This site asks a binder to cover exposed aromatic and aliphatic side chains while also finding partners for the aspartates, arginines and backbone groups scattered among them. Burying a polar group without replacing its water is costly, so shape and polarity have to be matched together. The target is a helix-turn-helix type 11 domain-containing protein from Bacteroidales, and the binder is an antibody Fv. All structures and binding effects here are computed predictions, not experimental measurements.

Target sequence: MKRIDLKKVLRMDFMIQHRCTGTPVEFAKKLELSRSVLFEYLAYLRYDLGIDILYDKYQCTYHYDGTNLYTALGLTPESNN

Starting Fv: VH: QVQLVQSGAEVKKPGSSVKVSCKASGGTFDDYSISWVRQAPGQGLEYLGWIYPRRDSTKYNEKFKGRVTITADKSTSTAYMELSSLRSEDTAVYYCARKDITEDGTHPNLYWGQGTMVTVSS VL: DVVMTQSPLSLPVTLGQPASISCRSSQSVADYSGISYLYWFQQRPGQSPRRLIYKASNRESGVPDRFSGSGSGTDFTLKISRVEAEDVGVYYCMQSYYYPRTFGQGTKLEIK

Backbone model:
Amino acid sequence: MKRIDLKKVLRMDFMIQHRCTGTPVEFAKKLELSRSVLFEYLAYLRYDLGIDILYDKYQCTYHYDGTNLYTALGLTPESNN
Amino acid sequence: QVQLVQSGAEVKKPGSSVKVSCKASGGTFDDYSISWVRQAPGQGLEYLGWIYPRRDSTKYNEKFKGRVTITADKSTSTAYMELSSLRSEDTAVYYCARKDITEDGTHPNLYWGQGTMVTVSS
Amino acid sequence: DVVMTQSPLSLPVTLGQPASISCRSSQSVADYSGISYLYWFQQRPGQSPRRLIYKASNRESGVPDRFSGSGSGTDFTLKISRVEAEDVGVYYCMQSYYYPRTFGQGTKLEIK
């Protein structure tokens, strides 16, 4: 069973929320992951946590279509700005 | 072309269970989520939960206190919603809705089944 | 659960006149970037719901341009610039930022 690094998941959530991930290759590089390991992390968010994550190829970023990591886990985001 | 076809109307006694099916056609069943929503007669919409069939991950509205179970059968591209310990207030039309998960960034379409009337009466 | 409150609940309108429906959430449904996860649905008599507006202000494909959504955070509005006969039905707002997704009570639009 592969381990999921929680710090990287939190960084992913931040970057997806702010629409600043870049392409899959760029996103993996920013997280210090291989592209294949990035896809394992995205699969965890999508399929195990049920988070709708889309990729915008024109703006070159992942983005949410609803819940994010915090709201999927039943947590209230602390910042409203 | 995506189409969601639900099972037919059911009449149930209090305390029993009902299982509604939702057969999806078109697209790859693993690449979308299926949600369940109900509507009591003359009332608004109420969310029950969803399933992501690729991993059988589910999430439920806690209002139903574990009475709802959502499953999927990939071989038949069919999702199921089972509601147990039925009460008269569970009388409603039950809808399935499909949201495609795509990588191309376009806004995903939302497709609805035709609805299944479940009547709970003694 | 996030409570979605619609006003009015009943909206009789003259053909060709504008209509406006308000929706308020009990807490903000906007993320850091200011995107509000607020959706508008239409349910015509005897039909399944259909989504009209996504993320507060974006029209679904095939929705006439007389429908527009606005607002952010907690206060949202659906406007129909010129009501037509086929617009009869019940309109719902829904938030999907917090789980569970929750709907407003509905606004019944009728032609008077």

Numbering is sequential along each chain. Binder residues are labelled heavy or light, and the rest belong to the target. Each step is built on the baseline, the best design so far, and compared with it.

## Step 1: light 37

Light Y37A scores level with the baseline and is not kept. The tyrosine lies against target Asp65 and Gly66, whereas alanine only grazes Gly66. A few contacts elsewhere disappear, and light Ser96 gains a backbone hydrogen bond to Thr67. In this background the ring appears dispensable.

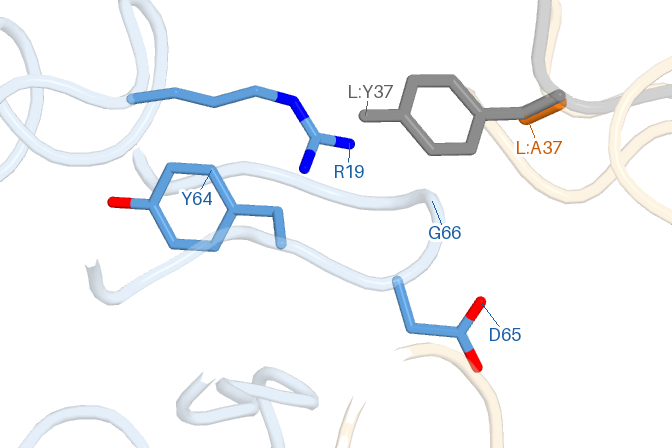
Light Y37A, with the old side chain gray, the new one orange, and target Arg19, Tyr64, Asp65 and Gly66 blue. The close-ups each come from a single predicted structure, whose polar contacts are dashed; some don't hold up in repeat predictions, and the text doesn't count them.

## Step 2: heavy 52 and light 101

The predicted effect of heavy Y52F/light R101Y is neutral, so the baseline stands. Phenylalanine keeps the contact with target Tyr47 but loses Arg46. Replacing light Arg101 removes a salt bridge to Asp52, which the new tyrosine hardly reaches. Heavy Lys99 also pairs with that aspartate and may cushion the loss.

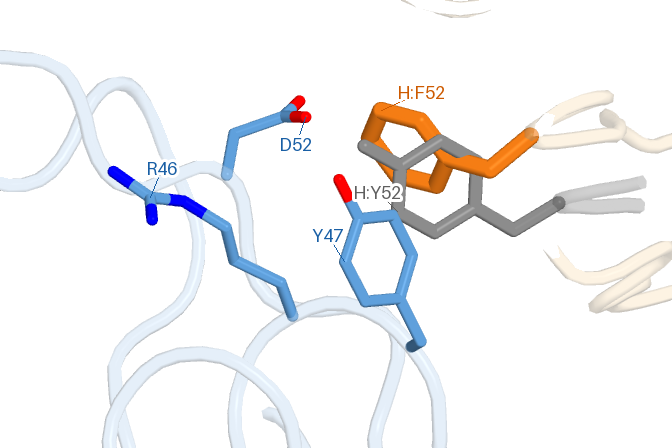
Heavy Y52F beside target Arg46, Tyr47 and Asp52.

## Step 3: heavy 59

Heavy K59D makes no clear difference and is set aside. Lysine donates a hydrogen bond to the backbone of target Ala72, while the shorter aspartate finds no lasting partner. New contacts elsewhere, including light Tyr99 with Gly50 and Thr67, may compensate.

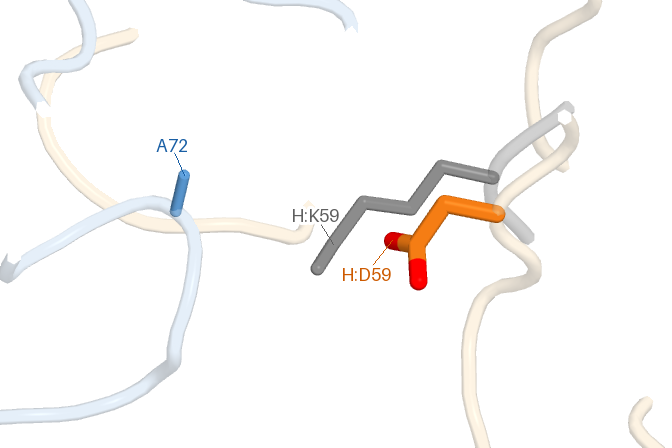
Heavy K59D with target Ala72.

## Step 4: heavy 57 and light 32

Heavy S57W/light Y32S scores far below the baseline and is dropped. Beforehand, heavy Ser57 hydrogen-bonds to the backbone of target Tyr47 and touches Asp48, while light Tyr32 rests on Gln17 and His18. The variant cannot be placed reliably on the target. Tryptophan may be too bulky, but the two substitutions cannot be judged separately.

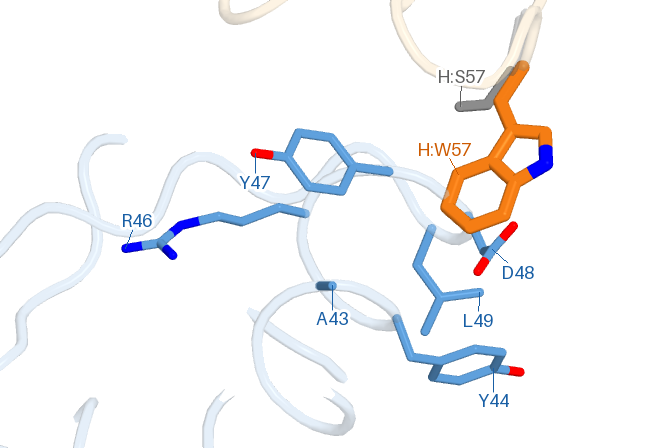
Heavy S57W laid onto the earlier design's pose, near target Arg46, Tyr47, Asp48 and Leu49.

## Step 5: light 97

For light Y97A the predicted effect is strongly negative, and the tyrosine stays. It hydrogen-bonds to target Asn68 and lies against Thr71 and Pro77, with its own backbone also bonded to Thr71. Alanine gives no dependable model of the complex, suggesting that a methyl group offers too little surface or polarity here.

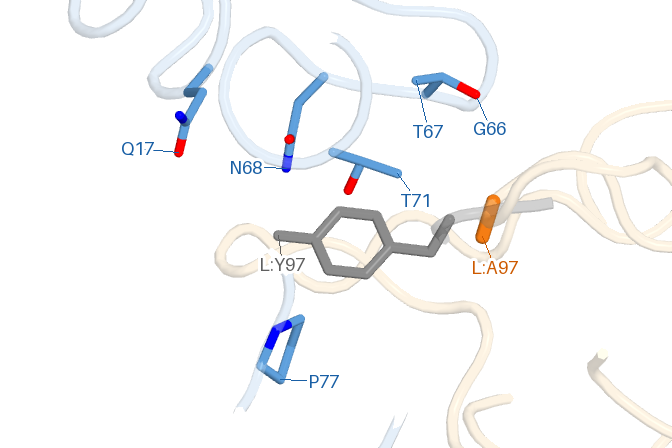
Light Y97A among target Gly66, Asn68, Thr71 and Pro77.

## Step 6: light 32

Light Y32F roughly ties with the baseline and is not carried forward. Phenylalanine covers target Gln17 and His18 just as tyrosine does, so the hydroxyl seems to contribute little.

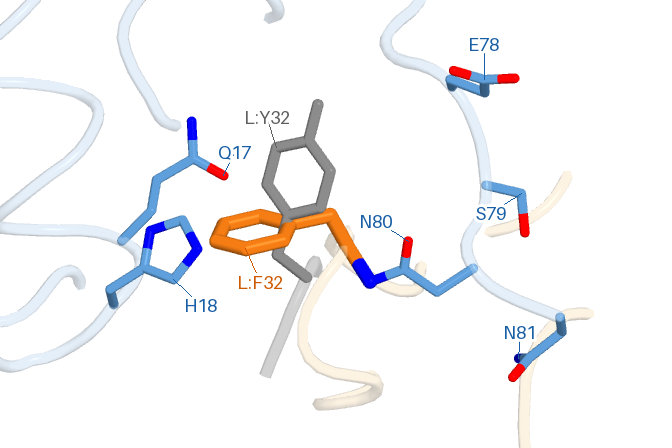
Light Y32F with target Gln17, His18 and the stretch from Glu78 to Asn81.

## Step 7: light 97

Light Y97H scores above the baseline and replaces it. Histidine preserves both the packing and the backbone hydrogen bond with target Thr71. It gives up Asn68 and Pro77 and instead hydrogen-bonds to the backbone of Gly66. Elsewhere, light Ser33 gains a bond to the Gln17 backbone, while the heavy chain loses contacts with Arg46, Leu49 and Ala72.

Taken with the alanine result, this suggests that the position benefits from a ring able to hydrogen-bond, and that the compact imidazole fits this target loop better than the longer phenol.

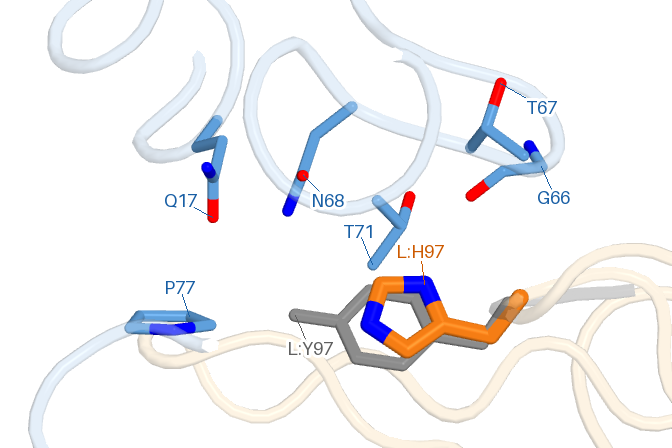
Light Y97H beside target Gly66, Thr67, Asn68, Thr71 and Pro77.

## Step 8: light 32 and 35

Light Y32T/I35E has a large negative predicted effect and is discarded. Threonine exchanges the ring's packing against target Gln17 for hydrogen bonds to it. Glutamate forms a salt bridge with Arg19, which isoleucine only brushes. These contacts look favorable and do not explain the result, although the cost of stripping water from a carboxylate is one possibility.

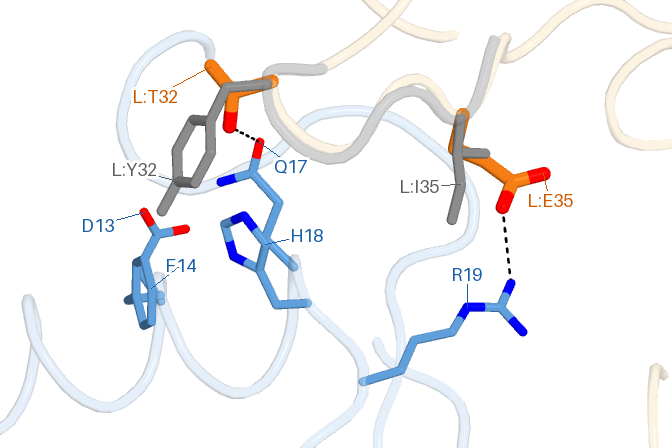
Light Y32T/I35E with target Asp13, Phe14, Gln17, His18 and Arg19.

## Step 9: light 37

With light Y37V, the design scores far below the baseline, which is retained. The tyrosine now spans target Tyr64, Asp65 and Gly66, and the valine variant has no trustworthy placement. Alanine is tolerated in step 1, but that comparison precedes light Y97H. The interface may have come to depend on the ring, or valine's branched shape may fit poorly.

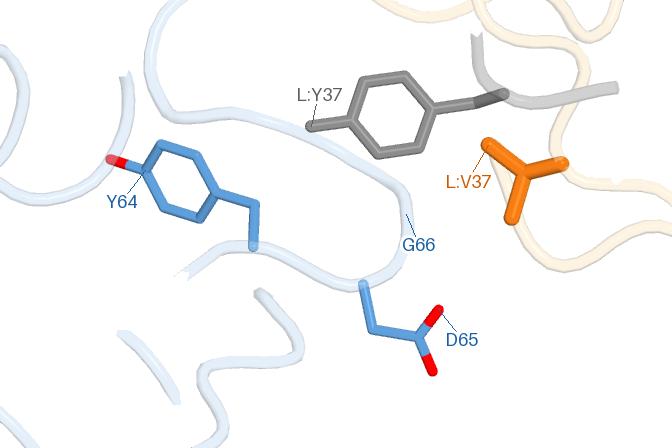
Light Y37V next to target Tyr64, Asp65 and Gly66.

## Step 10: light 37

The predicted effect of light Y37H is also strongly negative, so tyrosine remains. The modelled complex is too uncertain to show new contacts. A smaller, more polar ring apparently cannot stand in for tyrosine over target Tyr64, Asp65 and Gly66 in this baseline.

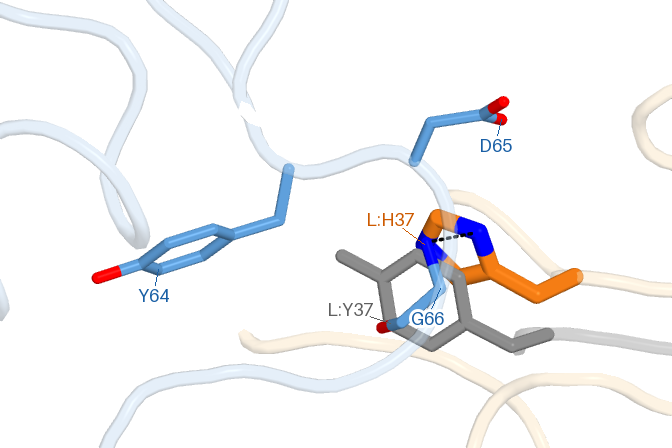
Light Y37H with target Tyr64, Asp65 and Gly66.

## Step 11: heavy 55

Heavy R55L scores far below the baseline and is rejected. Arginine lies along target Tyr47 and Asp48 and forms a salt bridge with the latter. With leucine, no reliable arrangement emerges. Leucine supplies hydrocarbon but lacks arginine's charge and reach, either of which could matter beside an aspartate.

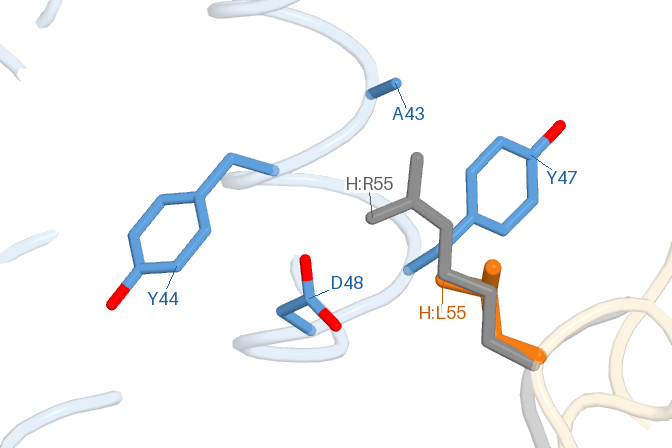
Heavy R55L superimposed on the earlier design's pose, with target Ala43, Tyr44, Tyr47 and Asp48.

## Step 12: light 33 and 35

Light S33Y/I35F gives a sharply negative predicted effect, leaving the baseline in place. Light Ser33 bonds to the backbone of target Gln17 and touches His18, while light Ile35 scarcely meets Arg19. The variant's position on the target is unresolved. The added rings may crowd this edge of the site, though neither is tested alone.

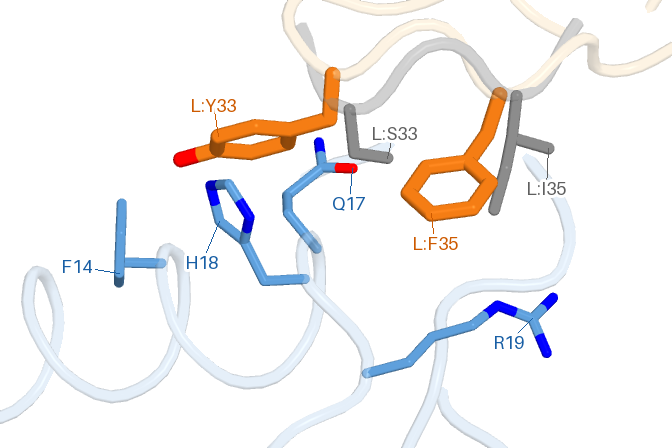
Light S33Y/I35F near target Phe14, Gln17, His18 and Arg19.

## Step 13: light 32

The predicted effect of light Y32A is positive, and it joins light Y97H in the baseline. Ring packing against target Gln17 gives way to a hydrogen bond from the alanine's backbone. The gain comes despite lost hydrogen bonds from heavy Lys99 to the Asp65 backbone and from heavy Gly105 to Tyr55.

A small side chain may let the loop's main chain approach the target helix. Smallness is no guarantee, since the serine and threonine variants fare much worse, and threonine makes that backbone bond too. Both, however, carry a second substitution that could be responsible.

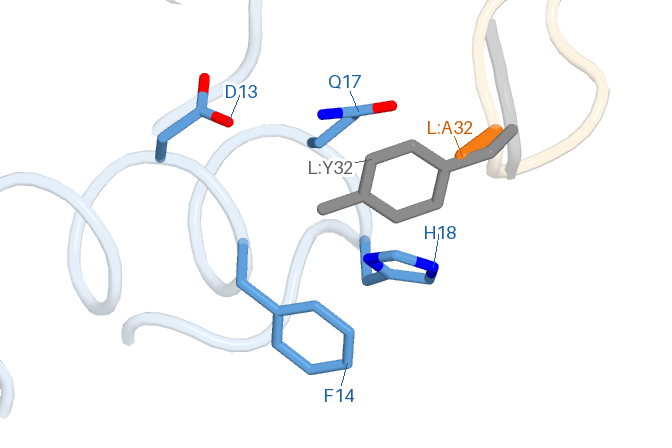
Light Y32A beside target Asp13, Phe14, Gln17 and His18.

## Step 14: heavy 57 and light 99

Heavy S57F/light Y99I scores above the baseline, and both substitutions are kept. Heavy Ser57 by now only rests against target Tyr47, whereas phenylalanine extends across Asp48, Leu49 and Gly50. Light Tyr99 just skims Thr67, while isoleucine sits against both Thr67 and Ala72. Heavy Glu103 also gains a salt bridge to Arg46, and heavy Trp50 loses touch with Gly50.

Better nonpolar coverage is a plausible cause, but neither substitution can take the credit alone. The result does show that heavy 57 can hold an aromatic ring in this background, so step 4 is no general argument against one.

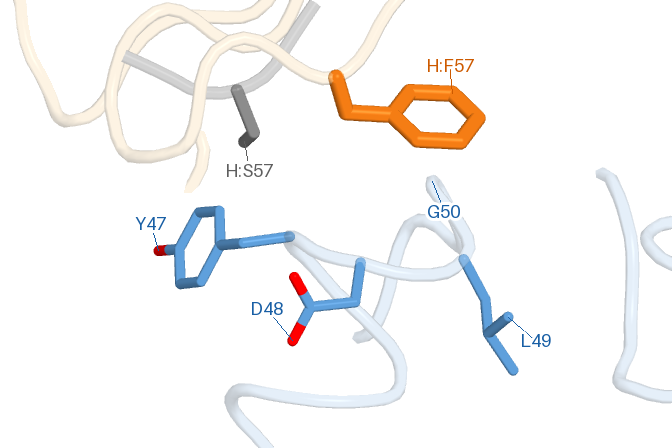
Heavy S57F with target Tyr47, Asp48, Leu49 and Gly50.

## Step 15: heavy 105

Heavy G105S scores on a par with the baseline and is not adopted. The main-chain hydrogen bond to the backbone of target Tyr55, present again in the baseline model, persists with serine. That bond needs no side chain, and the added hydroxyl finds no new target partner.

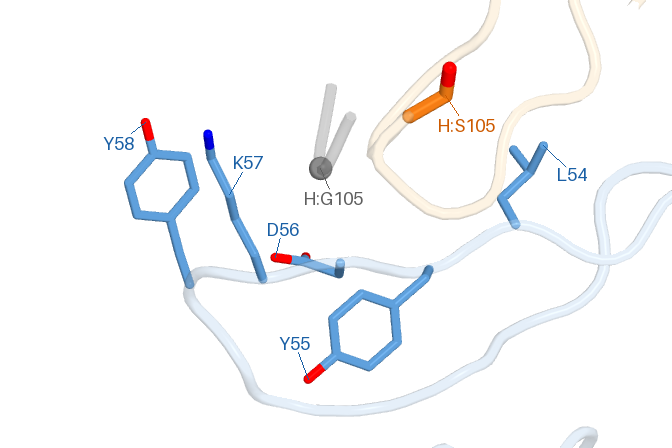
Heavy G105S alongside target Leu54, Tyr55, Asp56, Lys57 and Tyr58.

## Step 16: heavy 104

For heavy D104Y the predicted effect is negligible, and the aspartate stays. It makes only glancing contact with target Tyr55 and Lys57. Tyrosine leans on Lys57, and heavy Lys99 adds packing against Asp52. Contact with a flexible loop lysine may simply be worth little.

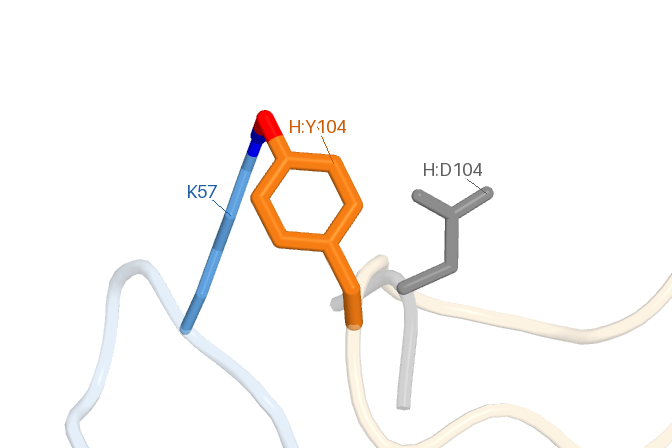
Heavy D104Y beside target Lys57.

## The resulting design

The best design is the baseline from step 14, carrying heavy S57F and light Y32A/Y97H/Y99I. It scores far above the starting Fv, and its interface is predicted with confidence.

Final Fv: VH: QVQLVQSGAEVKKPGSSVKVSCKASGGTFDDYSISWVRQAPGQGLEYLGWIYPRRDFTKYNEKFKGRVTITADKSTSTAYMELSSLRSEDTAVYYCARKDITEDGTHPNLYWGQGTMVTVSS VL: DVVMTQSPLSLPVTLGQPASISCRSSQSVADASGISYLYWFQQRPGQSPRRLIYKASNRESGVPDRFSGSGSGTDFTLKISRVEAEDVGVYYCMQSHYIPRTFGQGTKLEIK

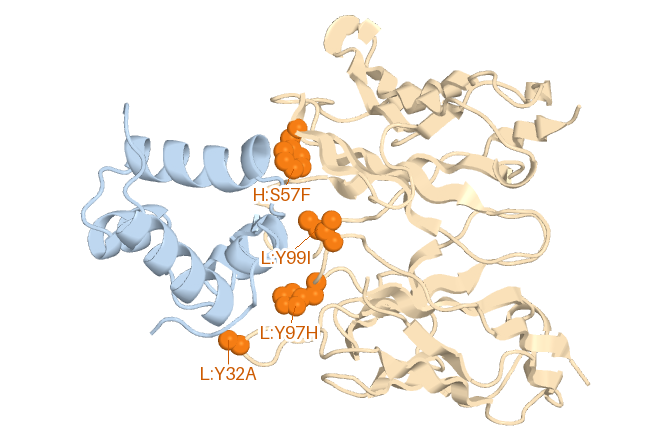
The whole final complex, with the target pale blue, the binder pale orange, and side chains that differ from the start as orange spheres.

## What the predictions favor

The predictions favor positive charges facing the target's aspartates. Heavy Arg55 pairs with Asp48, heavy Lys99 with Asp52 and Asp65, and light Arg101 with Asp52, although that last pairing appears replaceable.

Along the target stretch from Tyr64 to Ala72, they favor tyrosine at light 37 and a compact, hydrogen-bonding ring at light 97. Nonpolar side chains at heavy 57 and light 99 are favored as a pair, with phenylalanine over Asp48 to Gly50 and isoleucine against Thr67 and Ala72. Near Gln17 and His18, the preferred loop has small side chains, with light Ala32 and light Ser33 making hydrogen bonds that involve the main chain. The substitutions tried at heavy 59, 104 and 105 make little difference.

The models argue against leucine at heavy 55, alanine at light 97 and, with light His97 present, valine or histidine at light 37. They also disfavor the combinations heavy S57W/light Y32S, light S33Y/I35F and light Y32T/I35E. The last of these shows that added hydrogen bonds and a new salt bridge do not by themselves improve predicted binding.